Interviewer: The starting design is an antibody Fv against ClpS, the Clp protease adapter protein from Oscillatoriales.

Target sequence: MSVETIEKRSTVRKIAPRYRVLLHNDDFNSMEYVVQTLMHTVPSLTQPQAVNIMMEAHTNGLAVVIICAQEHAEFYSETLNNHGLISTIEPDE

Starting design: VH: EVQLVESGGGLVQPGGSLRLSCAASGFDFSMYSMNWVRQAPGKGLEWVSYINSVTGEIYYADSVKGRFTISRDNAKNSLYLQMNSLRAEDTAVYYCARDHILHPKLPSEDNDGYWGQGTLVTVSS VL: DIVMTQSPLSLPVTPGEPASISCRSSQSLLDGNGYNYLDWYLQKPGQSPQLLIYLASYRLSGVPDRFSGSGSGTDFTLKISRVEAEDVGVYYCMQSYDLFTFGQGTRLEIK

Folding the sequences together gives this model.
């Protein structure tokens, strides 16, 4: 398939679909570890943002970590899981 | 009691240098990201620099990039700002400020943002 | 670079009357969890700035309930239901979504 062929399929003029990186609650990791792991994995997160994400997951069972392109979302989620957190991704609608 | 005490301000000629210090007490300094914020006489607040507590990443406002260096020494509970190539527009009160880490469902003690009293830097010939 | 714009820049108020301060950002401060990274500070004469409202609408402990924050995305408002003499000073909004940027400040004065 040529590069030119992929362009005709959508209203998106090469705007990549966005994905949500989700953090799920767990009872094993300390709040400090979760915050540190979020900040190391997603460098754009500030400490207040990482604390807020951790608290949201803790209180509501689920939090959005970041919304980004699919490849980055897959990387962040895989990295979070590799560090013992529970993470999934889904399309941002 | 949370305390942040800035020092090192003074009068300096354009092109000169000063080193500001901020002594922290009453909280676990290593756990908090820290900022320098300045305020020119009669003017508004301007963020200057930030150092991340976890990653150690450092950011500067464009107006000071290449001239100012933020650093911290967690063993001494101290934050620093090395200011080089000073200009008249750098004249300001410089505040040391701790990030808040507040959430509606998190106890707010020891998580509040806090600002020191500031130290005056005057750049004048 | 997120630009923060406050209005009005000067706000004379009769004691006991309400006051309203607007803050607008050049891009959305809303995260994926529904929180807006917008804080309100008050700098009283001769003092360091003090936090009043965090995450757009949450009052810091000890802040009187006559202060309220509202808004979402790019448009935010701080309201004081009945201004008291001790409320005099300069009010700043600050975004913490991407680094930090202050608005220009709103000077609240008793007339």
């Amino acid at each position: 398939m040529s590069v030119e062929t992929i362009e005709k399929r959508s209203t998106v003029r090469k705007i990549a679909p966005r994905y949500r990186v989700l953090l799920h609650n767990d009872d094993f990791n300390s709040m400090e570890y979760v915050v540190q792991t979020l900040m190391h994995t997603v460098p754009s997160l500030t400490q207040p943002q990482a604390v807020n994400i951790m608290m949201e997951a803790h209180t509501n069972g689920l939090a959005v970590v970041i919304i980004c392109a699919q490849e980055h979302a897959e990387f962040y989620s895989e990295t979070l899981n590799n560090h013992g957190l529970i993470s999934t991704i889904e399309p941002d609608e | 009691e949370v305390q942040l005490v800035e020092s090192g301000g003074g009068l300096v000629q354009p092109g000169g240098s000063l080193r500001l210090s901020c002594a922290a007490s009453g909280f676990d300094f290593s756990m908090y990201s820290m900022n320098w914020v300045r305020q020119a006489p009669g003017k508004g607040l301007e963020w200057v620099s930030y150092i991340n507590s976890v990653t150690g990443e450092i950011y500067y406002a464009d107006s000071v990039k290449g001239r100012f260096t933020i650093s911290r020494d967690n063993a001494k509970n101290s934050l620093y700002l090395q200011m080089n190539s000073l200009r008249a527009e750098d004249t300001a009160v410089y505040y040391c400020a701790r990030d808040h880490i507040l959430h509606p469902k998190l106890p707010s003690e020891d998580n509040d943002g806090y600002w020191g009293q500031g130290t005056l830097v005057t750049v004048s010939s | 670079d997120i630009v923060m714009t406050q209005s009005p820049l000067s706000l004379p108020v009769t004691p006991g009357e309400p006051a309203s301060i607007s803050c607008r950002s050049s891009q959305s401060l809303l995260d994926g969890n529904g929180y807006n990274y917008l804080d309100w500070y008050l700098q009283k004469p001769g003092q360091s700035p003090q936090l009043l409202i965090y995450l757009a609408s949450y009052r810091l402990s000890g802040v009187p309930d006559r202060f309220s924050g509202s808004g979402s995305g790019t448009d935010f408002t701080l309201k004081i239901s009945r201004v008291e003499a001790e409320d005099v000073g300069v009010y700043y909004c600050m975004q913490s979504y991407d680094l930090f940027t202050f608005g220009q400040g709103t000077r609240l004065e008793i007339k």

Numbering is sequential along each chain. How does the design sit?

Designer: Mostly against target helices. VH M31, S33 and S53 hydrogen-bond to target Q47, and VH V54 rests against target Q36, M39 and H40. In CDR-H3, VH I101 covers target Q47 and V51, while VH H103, K105 and L106 meet target N52, M55 and T59. VL N33, Y35, Y37 and Y97 hydrogen-bond to target V64, E56, N52 and Q49, respectively. Every structure and binding effect here comes from computer prediction, with nothing measured.

Interviewer: Each step changes the parent, meaning the best design so far. Does predicted binding survive VH N52T + VL N33G intact?

Designer: No, it weakens, and the variant cannot be placed reliably. VH N52 only grazes the target, but VL N33 lies against target E56, A63 and V64 and bonds to the V64 backbone. Losing that amide side chain could be the cost, though neither substitution is tested alone.

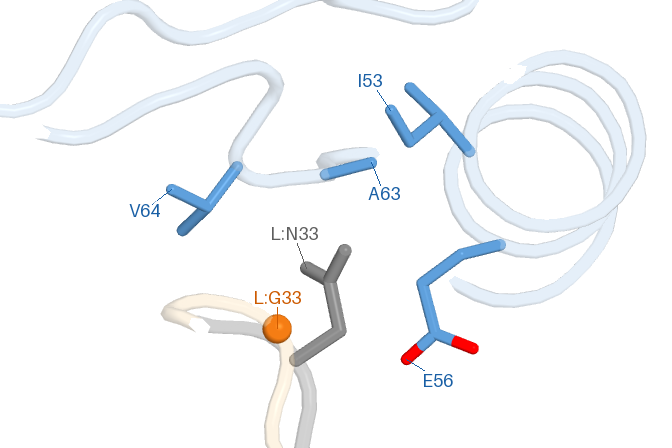
VL N33G overlaid on the parent's pose near target E56, A63 and V64, with the old side chain gray, the new residue orange and the target's residues blue. Each close-up shows one of several predicted models, with close polar atoms joined by dashes; only those that persist from model to model count as bonds in the text.

Interviewer: Does VL Y35P + VL S96T make the design a less effective binder?

Designer: Yes, it is predicted to be less effective, with an uncertain pose. VL Y35 leans on target N52 and hydrogen-bonds to E56, whereas VL S96 just brushes target Q49. Proline lacks the ring and hydroxyl and restricts the loop, which makes it the likelier culprit.

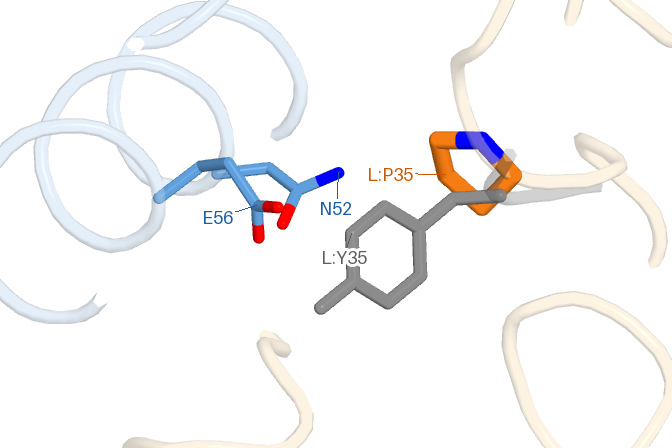
VL Y35P overlaid on the parent's pose, with target N52 and E56.

Interviewer: Does VH M31S + VL S96G leave binding unchanged?

Designer: No, predicted binding goes up, and this becomes the parent. VH S31 gives up methionine's contact with target E32 but keeps the backbone bond to Q47. VL G96 still skims target Q49. VH S53 loses its bond to target Q47, while VH Y50 gains contact with target T46 and a bond to the Q47 backbone. Smaller residues may let the binder settle differently, but the credit belongs to the pair.

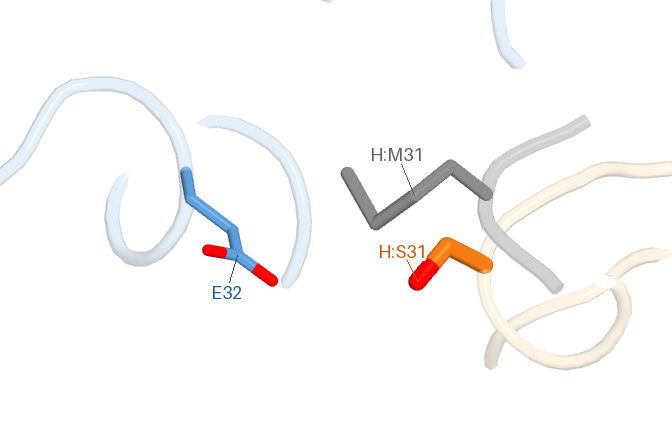
VH M31S beside target E32.

Interviewer: Does binding hold up with VH N52F?

Designer: Yes, it is predicted to stay about level, so the parent stands. The phenyl ring presses on target M39, which asparagine hardly reached, but VH V54 loses its own contact with that methionine. One hydrophobic contact seems to replace another.

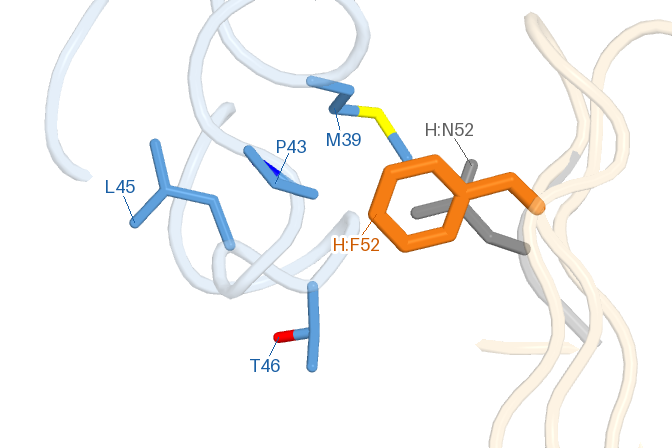
VH N52F with target M39, P43, L45 and T46.

Interviewer: Is the binder less effective with VL D31S?

Designer: Yes, in the prediction it is. The CDR-L1 aspartate only grazes target N52, and serine makes no lasting contact. So small a difference does not explain the drop. The aspartate might help shape the loop that carries VL N33 and Y35.

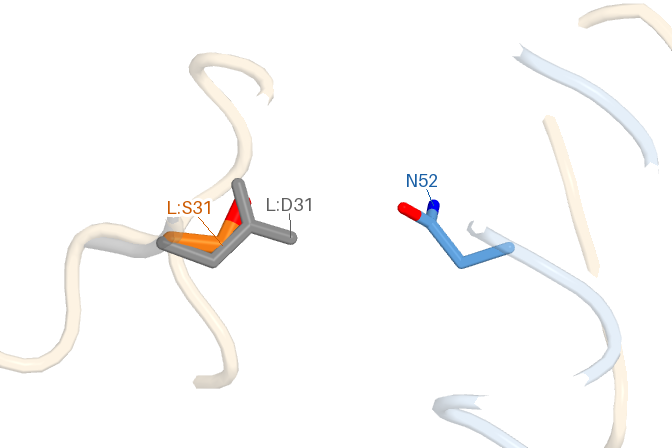
VL D31S near target N52.

Interviewer: Is binding the same after VH H100I + VH H103L?

Designer: No, predicted binding falls sharply, and no reliable pose emerges. VH H100 is marginal, near target P48, but VH H103 lies across target N52 and M55. Leucine could suit the methionine, yet it lacks histidine's flat, polar ring for the asparagine. Either substitution could also disturb CDR-H3.

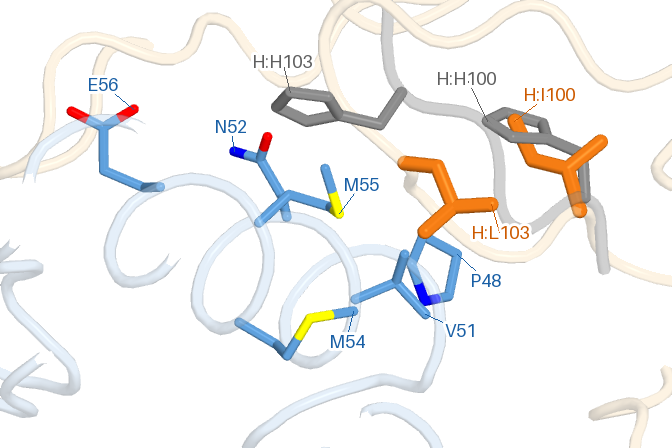
VH H100I + VH H103L overlaid on the parent's pose, with target P48, N52, M55 and E56.

Interviewer: Does binding come through VH Y59F intact?

Designer: Yes, the prediction is about the same, and the parent stays. This CDR-H2 tyrosine only brushes target P43, and phenylalanine has no steady contact. The hydroxyl appears to contribute little at this edge.

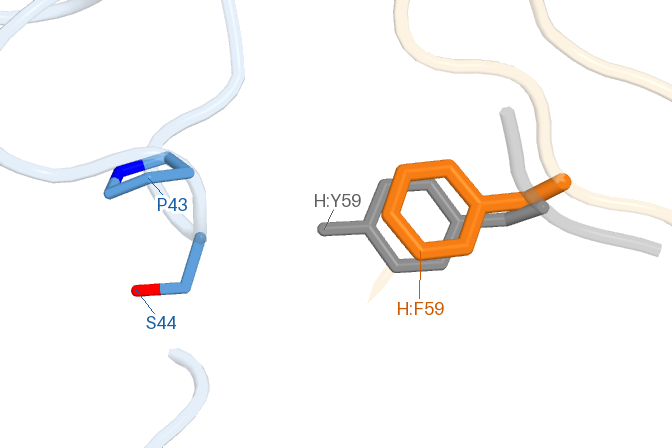
VH Y59F near target P43 and S44.

Interviewer: Does VH S33R reduce the binder's effectiveness?

Designer: Yes, the predicted loss is large, and the pose becomes uncertain. VH S33 in CDR-H1 sits against target Q47 and bonds to it through the backbone. Arginine has the same backbone, so the trouble is probably a long, charged side chain in a space suited to a small one.

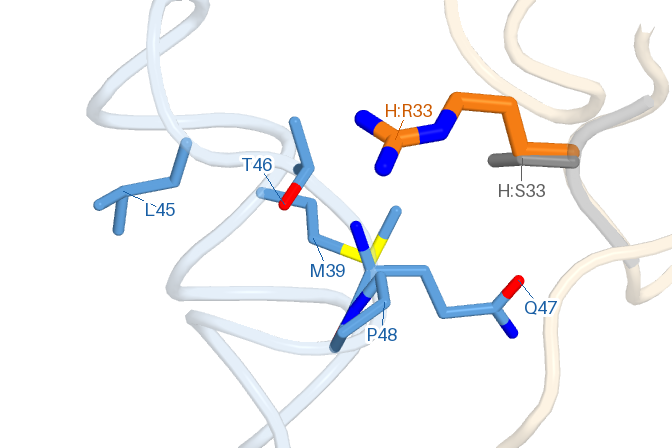
VH S33R overlaid on the parent's pose, with target T46, Q47 and P48.

Interviewer: Does VL N33K + VL Y37N leave binding where it is?

Designer: No, predicted binding drops steeply, with no dependable placement. Both substitutions replace hydrogen-bonding residues: VL N33 at the target V64 backbone, and VL Y37, which covers target Q49 and N52 and bonds to N52. Lysine might seem to suit nearby target E56, but it cannot mimic a compact amide, and asparagine lacks tyrosine's reach.

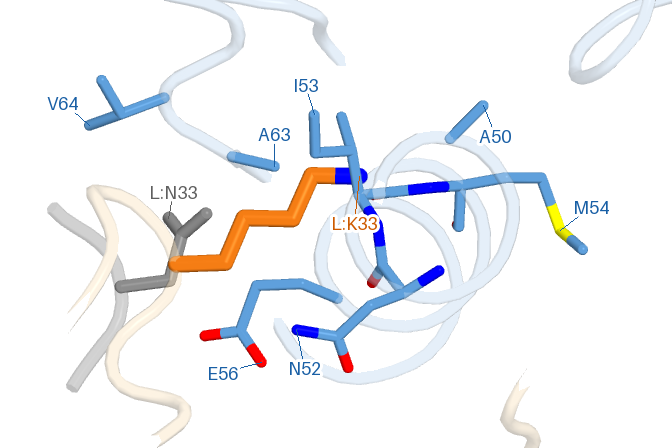
VL N33K overlaid on the parent's pose, with target E56, A63 and V64.

Interviewer: Does binding survive VH K105G + VL Y35F?

Designer: No, it is predicted to weaken greatly, and the pose is in doubt. Glycine removes the side chain that rests on target T59 and may loosen CDR-H3. Phenylalanine keeps the VL ring but lacks the hydroxyl that bonds to target E56. Either could be responsible.

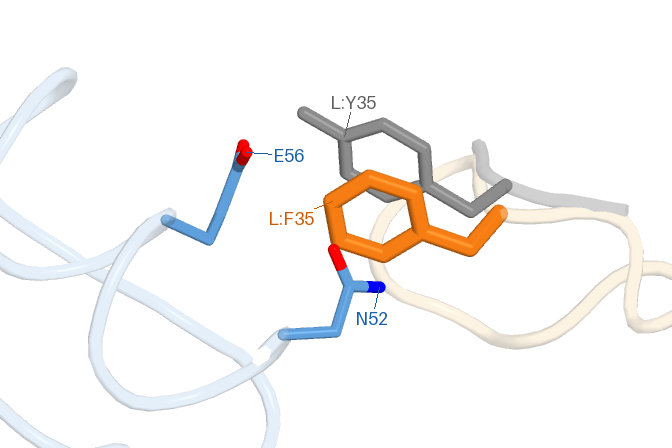
VL Y35F overlaid on the parent's pose, with target N52 and E56.

Interviewer: Does VH K105A + VL D98S make it less effective?

Designer: No, it is predicted to be about equally effective, and the parent is kept. Alanine only skims target M55 and T59, and VL position 98 has no steady contact either way. Lysine's contact with target T59 therefore looks dispensable, which points the previous loss toward glycine's flexibility or the missing VL Y35 hydroxyl.

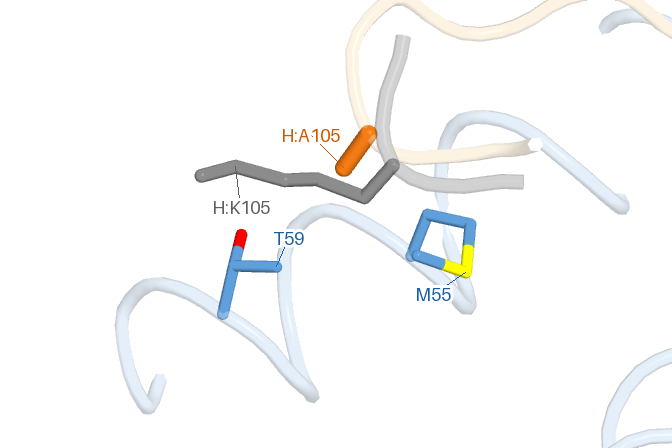
VH K105A with target M55 and T59.

Interviewer: Is binding unchanged by VH V54L + VH H103F?

Designer: No, it goes far down in the prediction, without a trustworthy pose. VH V54 fits against target Q36, M39 and H40, where the longer leucine may crowd. Phenylalanine offers a ring to target N52 and M55 but lacks histidine's polar nitrogens. The effects cannot be separated.

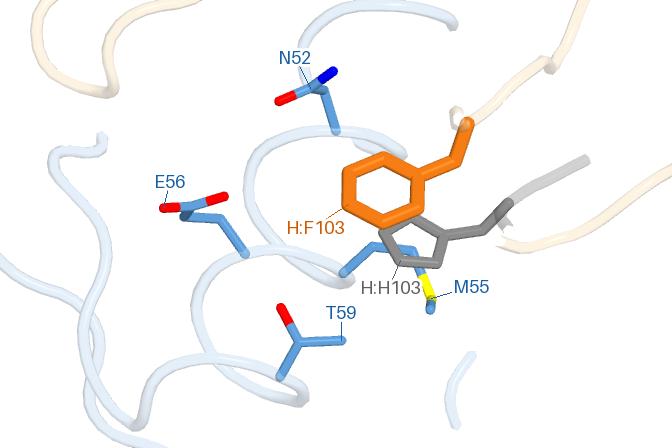
VH H103F with target N52, M55, E56 and T59.

Interviewer: Does binding stay intact with VH D99E + VL Y37V?

Designer: No, predicted binding is much weaker, and the placement is unreliable. VH D99 touches target P48, and glutamate extends that charge outward. Valine removes the VL ring at target Q49 and N52 along with its hydrogen bond. Both pairs that replace VL Y37 fare badly, suggesting that this tyrosine matters.

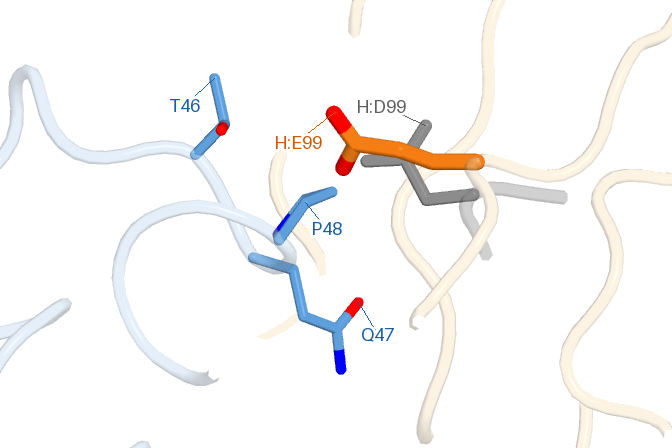
VH D99E with target T46, Q47 and P48.

Interviewer: Does VH Y50H render the binder less effective?

Designer: No, it is predicted to be more effective, and it becomes the parent. The CDR-H2 tyrosine touches target T46 and bonds to the Q47 backbone, while the smaller histidine makes no persistent contact. The contacts do not explain this gain.

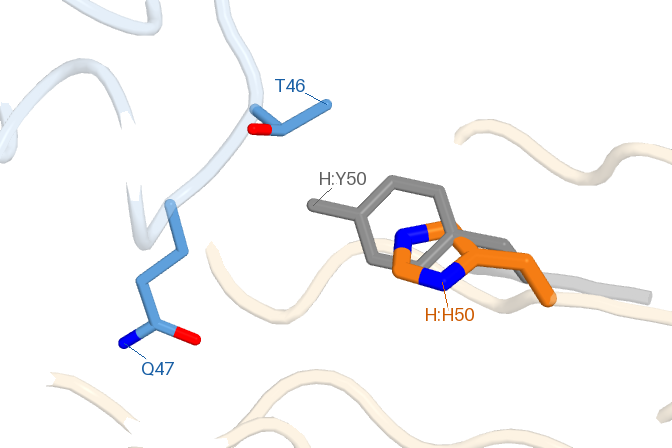
VH Y50H near target T46 and Q47.

Interviewer: Does VH H100Q + VH H103R leave binding unchanged?

Designer: No, the predicted decline is large, and the pose is unresolved. These replace the histidines near target P48 and against target N52 and M55. Both newcomers are polar, so polarity alone seems insufficient. Histidine's compact shape may count at VH 103, though it never changes alone.

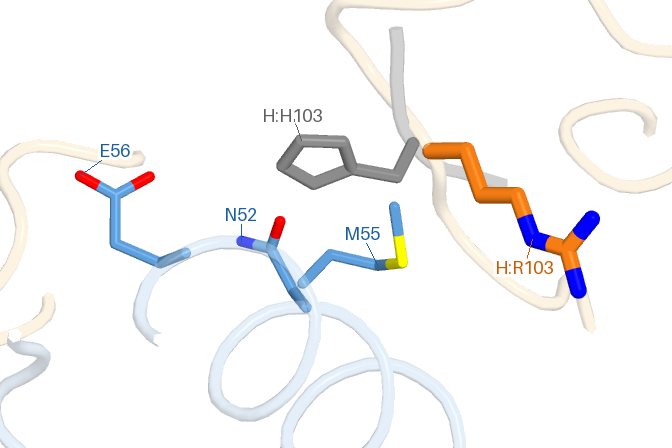
VH H103R with target N52, M55 and E56.

Interviewer: Does binding survive VH I101M intact?

Designer: Yes, and the prediction improves, giving a new parent. Methionine covers target Q47 and V51 as isoleucine did, while VH H100 gains contact with target P48 and VL Y35 regains it with target N52. An unbranched, flexible hydrophobic side chain may let its neighbors sit closer.

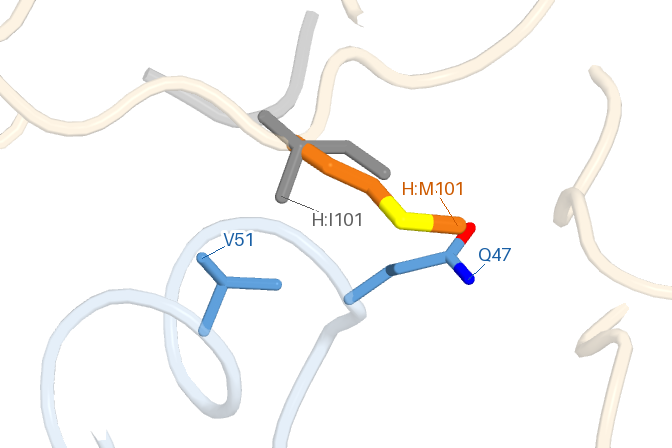
VH I101M with target Q47 and V51.

Interviewer: Is the design less effective with VH K105Y + VL L55I?

Designer: Yes, much less in the prediction, and the pose shifts. The VH contact with target T59 disappears, as does the faint VL touch on target N52. Since alanine is tolerated at VH 105, tyrosine's bulk is a likelier problem than lysine's absence, though isoleucine in CDR-L2 may contribute.

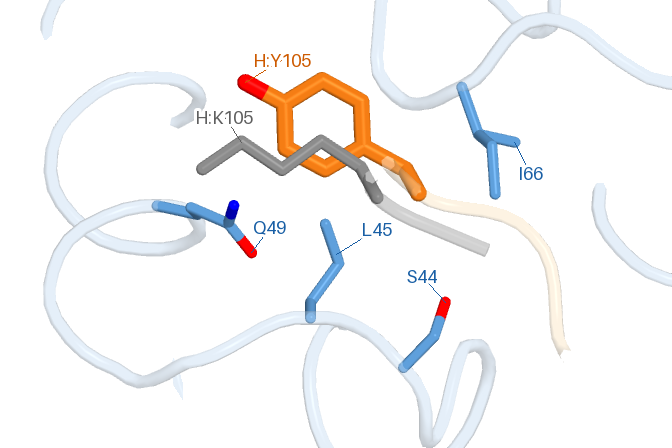
VH K105Y with the parent laid onto the new pose, showing target S44, L45, Q49 and I66.

Interviewer: Does binding stay the same with VH H50Y + VH D99Y?

Designer: No, predicted binding rises greatly, and both are kept. The restored VH Y50 again touches target T46 and bonds to the Q47 backbone. VH Y99 only grazes target P48, which VH M101 now covers as VH H100 lets go. VH S33 gains contact with target Q47, and VH H103 bonds to target E56. Replacing a charge with an aromatic ring may reshape CDR-H3 favorably. But neither substitution is isolated here, and histidine did better at VH 50 earlier, so context probably matters.

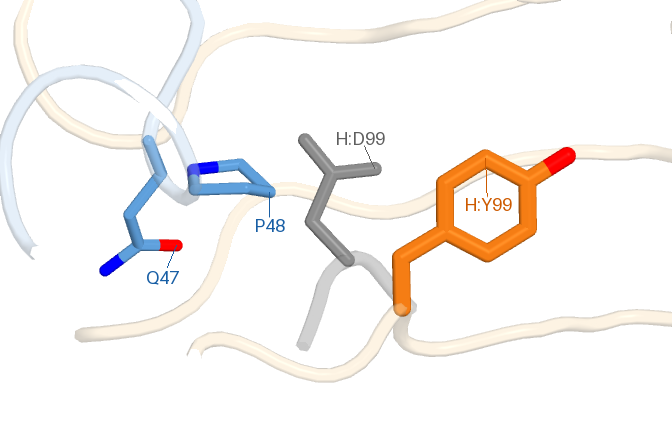
VH D99Y with target Q47 and P48.

Interviewer: Which design is best overall?

Designer: That one, carrying VH M31S + VH D99Y + VH I101M + VL S96G. It is predicted to bind far better than the start, with a confidently modelled interface.

Final design: VH: EVQLVESGGGLVQPGGSLRLSCAASGFDFSSYSMNWVRQAPGKGLEWVSYINSVTGEIYYADSVKGRFTISRDNAKNSLYLQMNSLRAEDTAVYYCARYHMLHPKLPSEDNDGYWGQGTLVTVSS VL: DIVMTQSPLSLPVTPGEPASISCRSSQSLLDGNGYNYLDWYLQKPGQSPQLLIYLASYRLSGVPDRFSGSGSGTDFTLKISRVEAEDVGVYYCMQGYDLFTFGQGTRLEIK

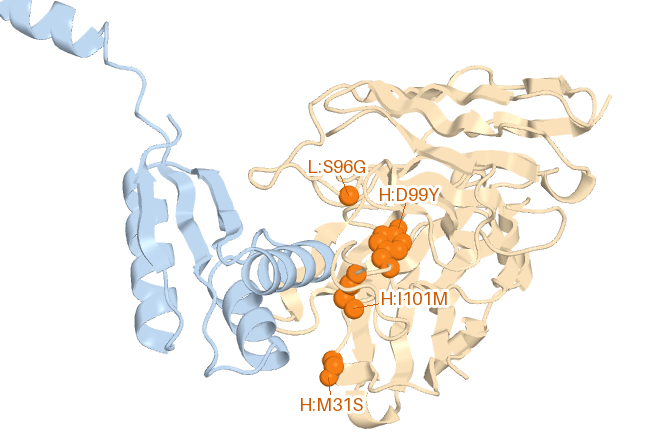
The final complex, with the target pale blue, the binder pale orange and the side chains that differ from the start as orange spheres.

Interviewer: What does this target want from a binder?

Designer: The predictions favor close cover of the target stretch from T46 to T59. Around target Q47, they favor serines at VH 31 and 33, bonding through their backbones, and flexible, hydrophobic VH M101 over target Q47, P48 and V51. Tyrosines at VH 50 and 99 do well together. VH V54 supplies a compact hydrophobe at target M39, and VH L106 another at target M55.

Target N52 and E56 suit rings that can hydrogen-bond: VH H103, VL Y35 and VL Y37. VL N33 offers a short amide to the target V64 backbone, and the VL Y97 backbone holds target Q49.

The predictions argue against arginine at VH 33 and serine at VL 31. They also discourage replacing those polar rings or VL N33, or putting bulk at VH 105, although that evidence comes from paired substitutions.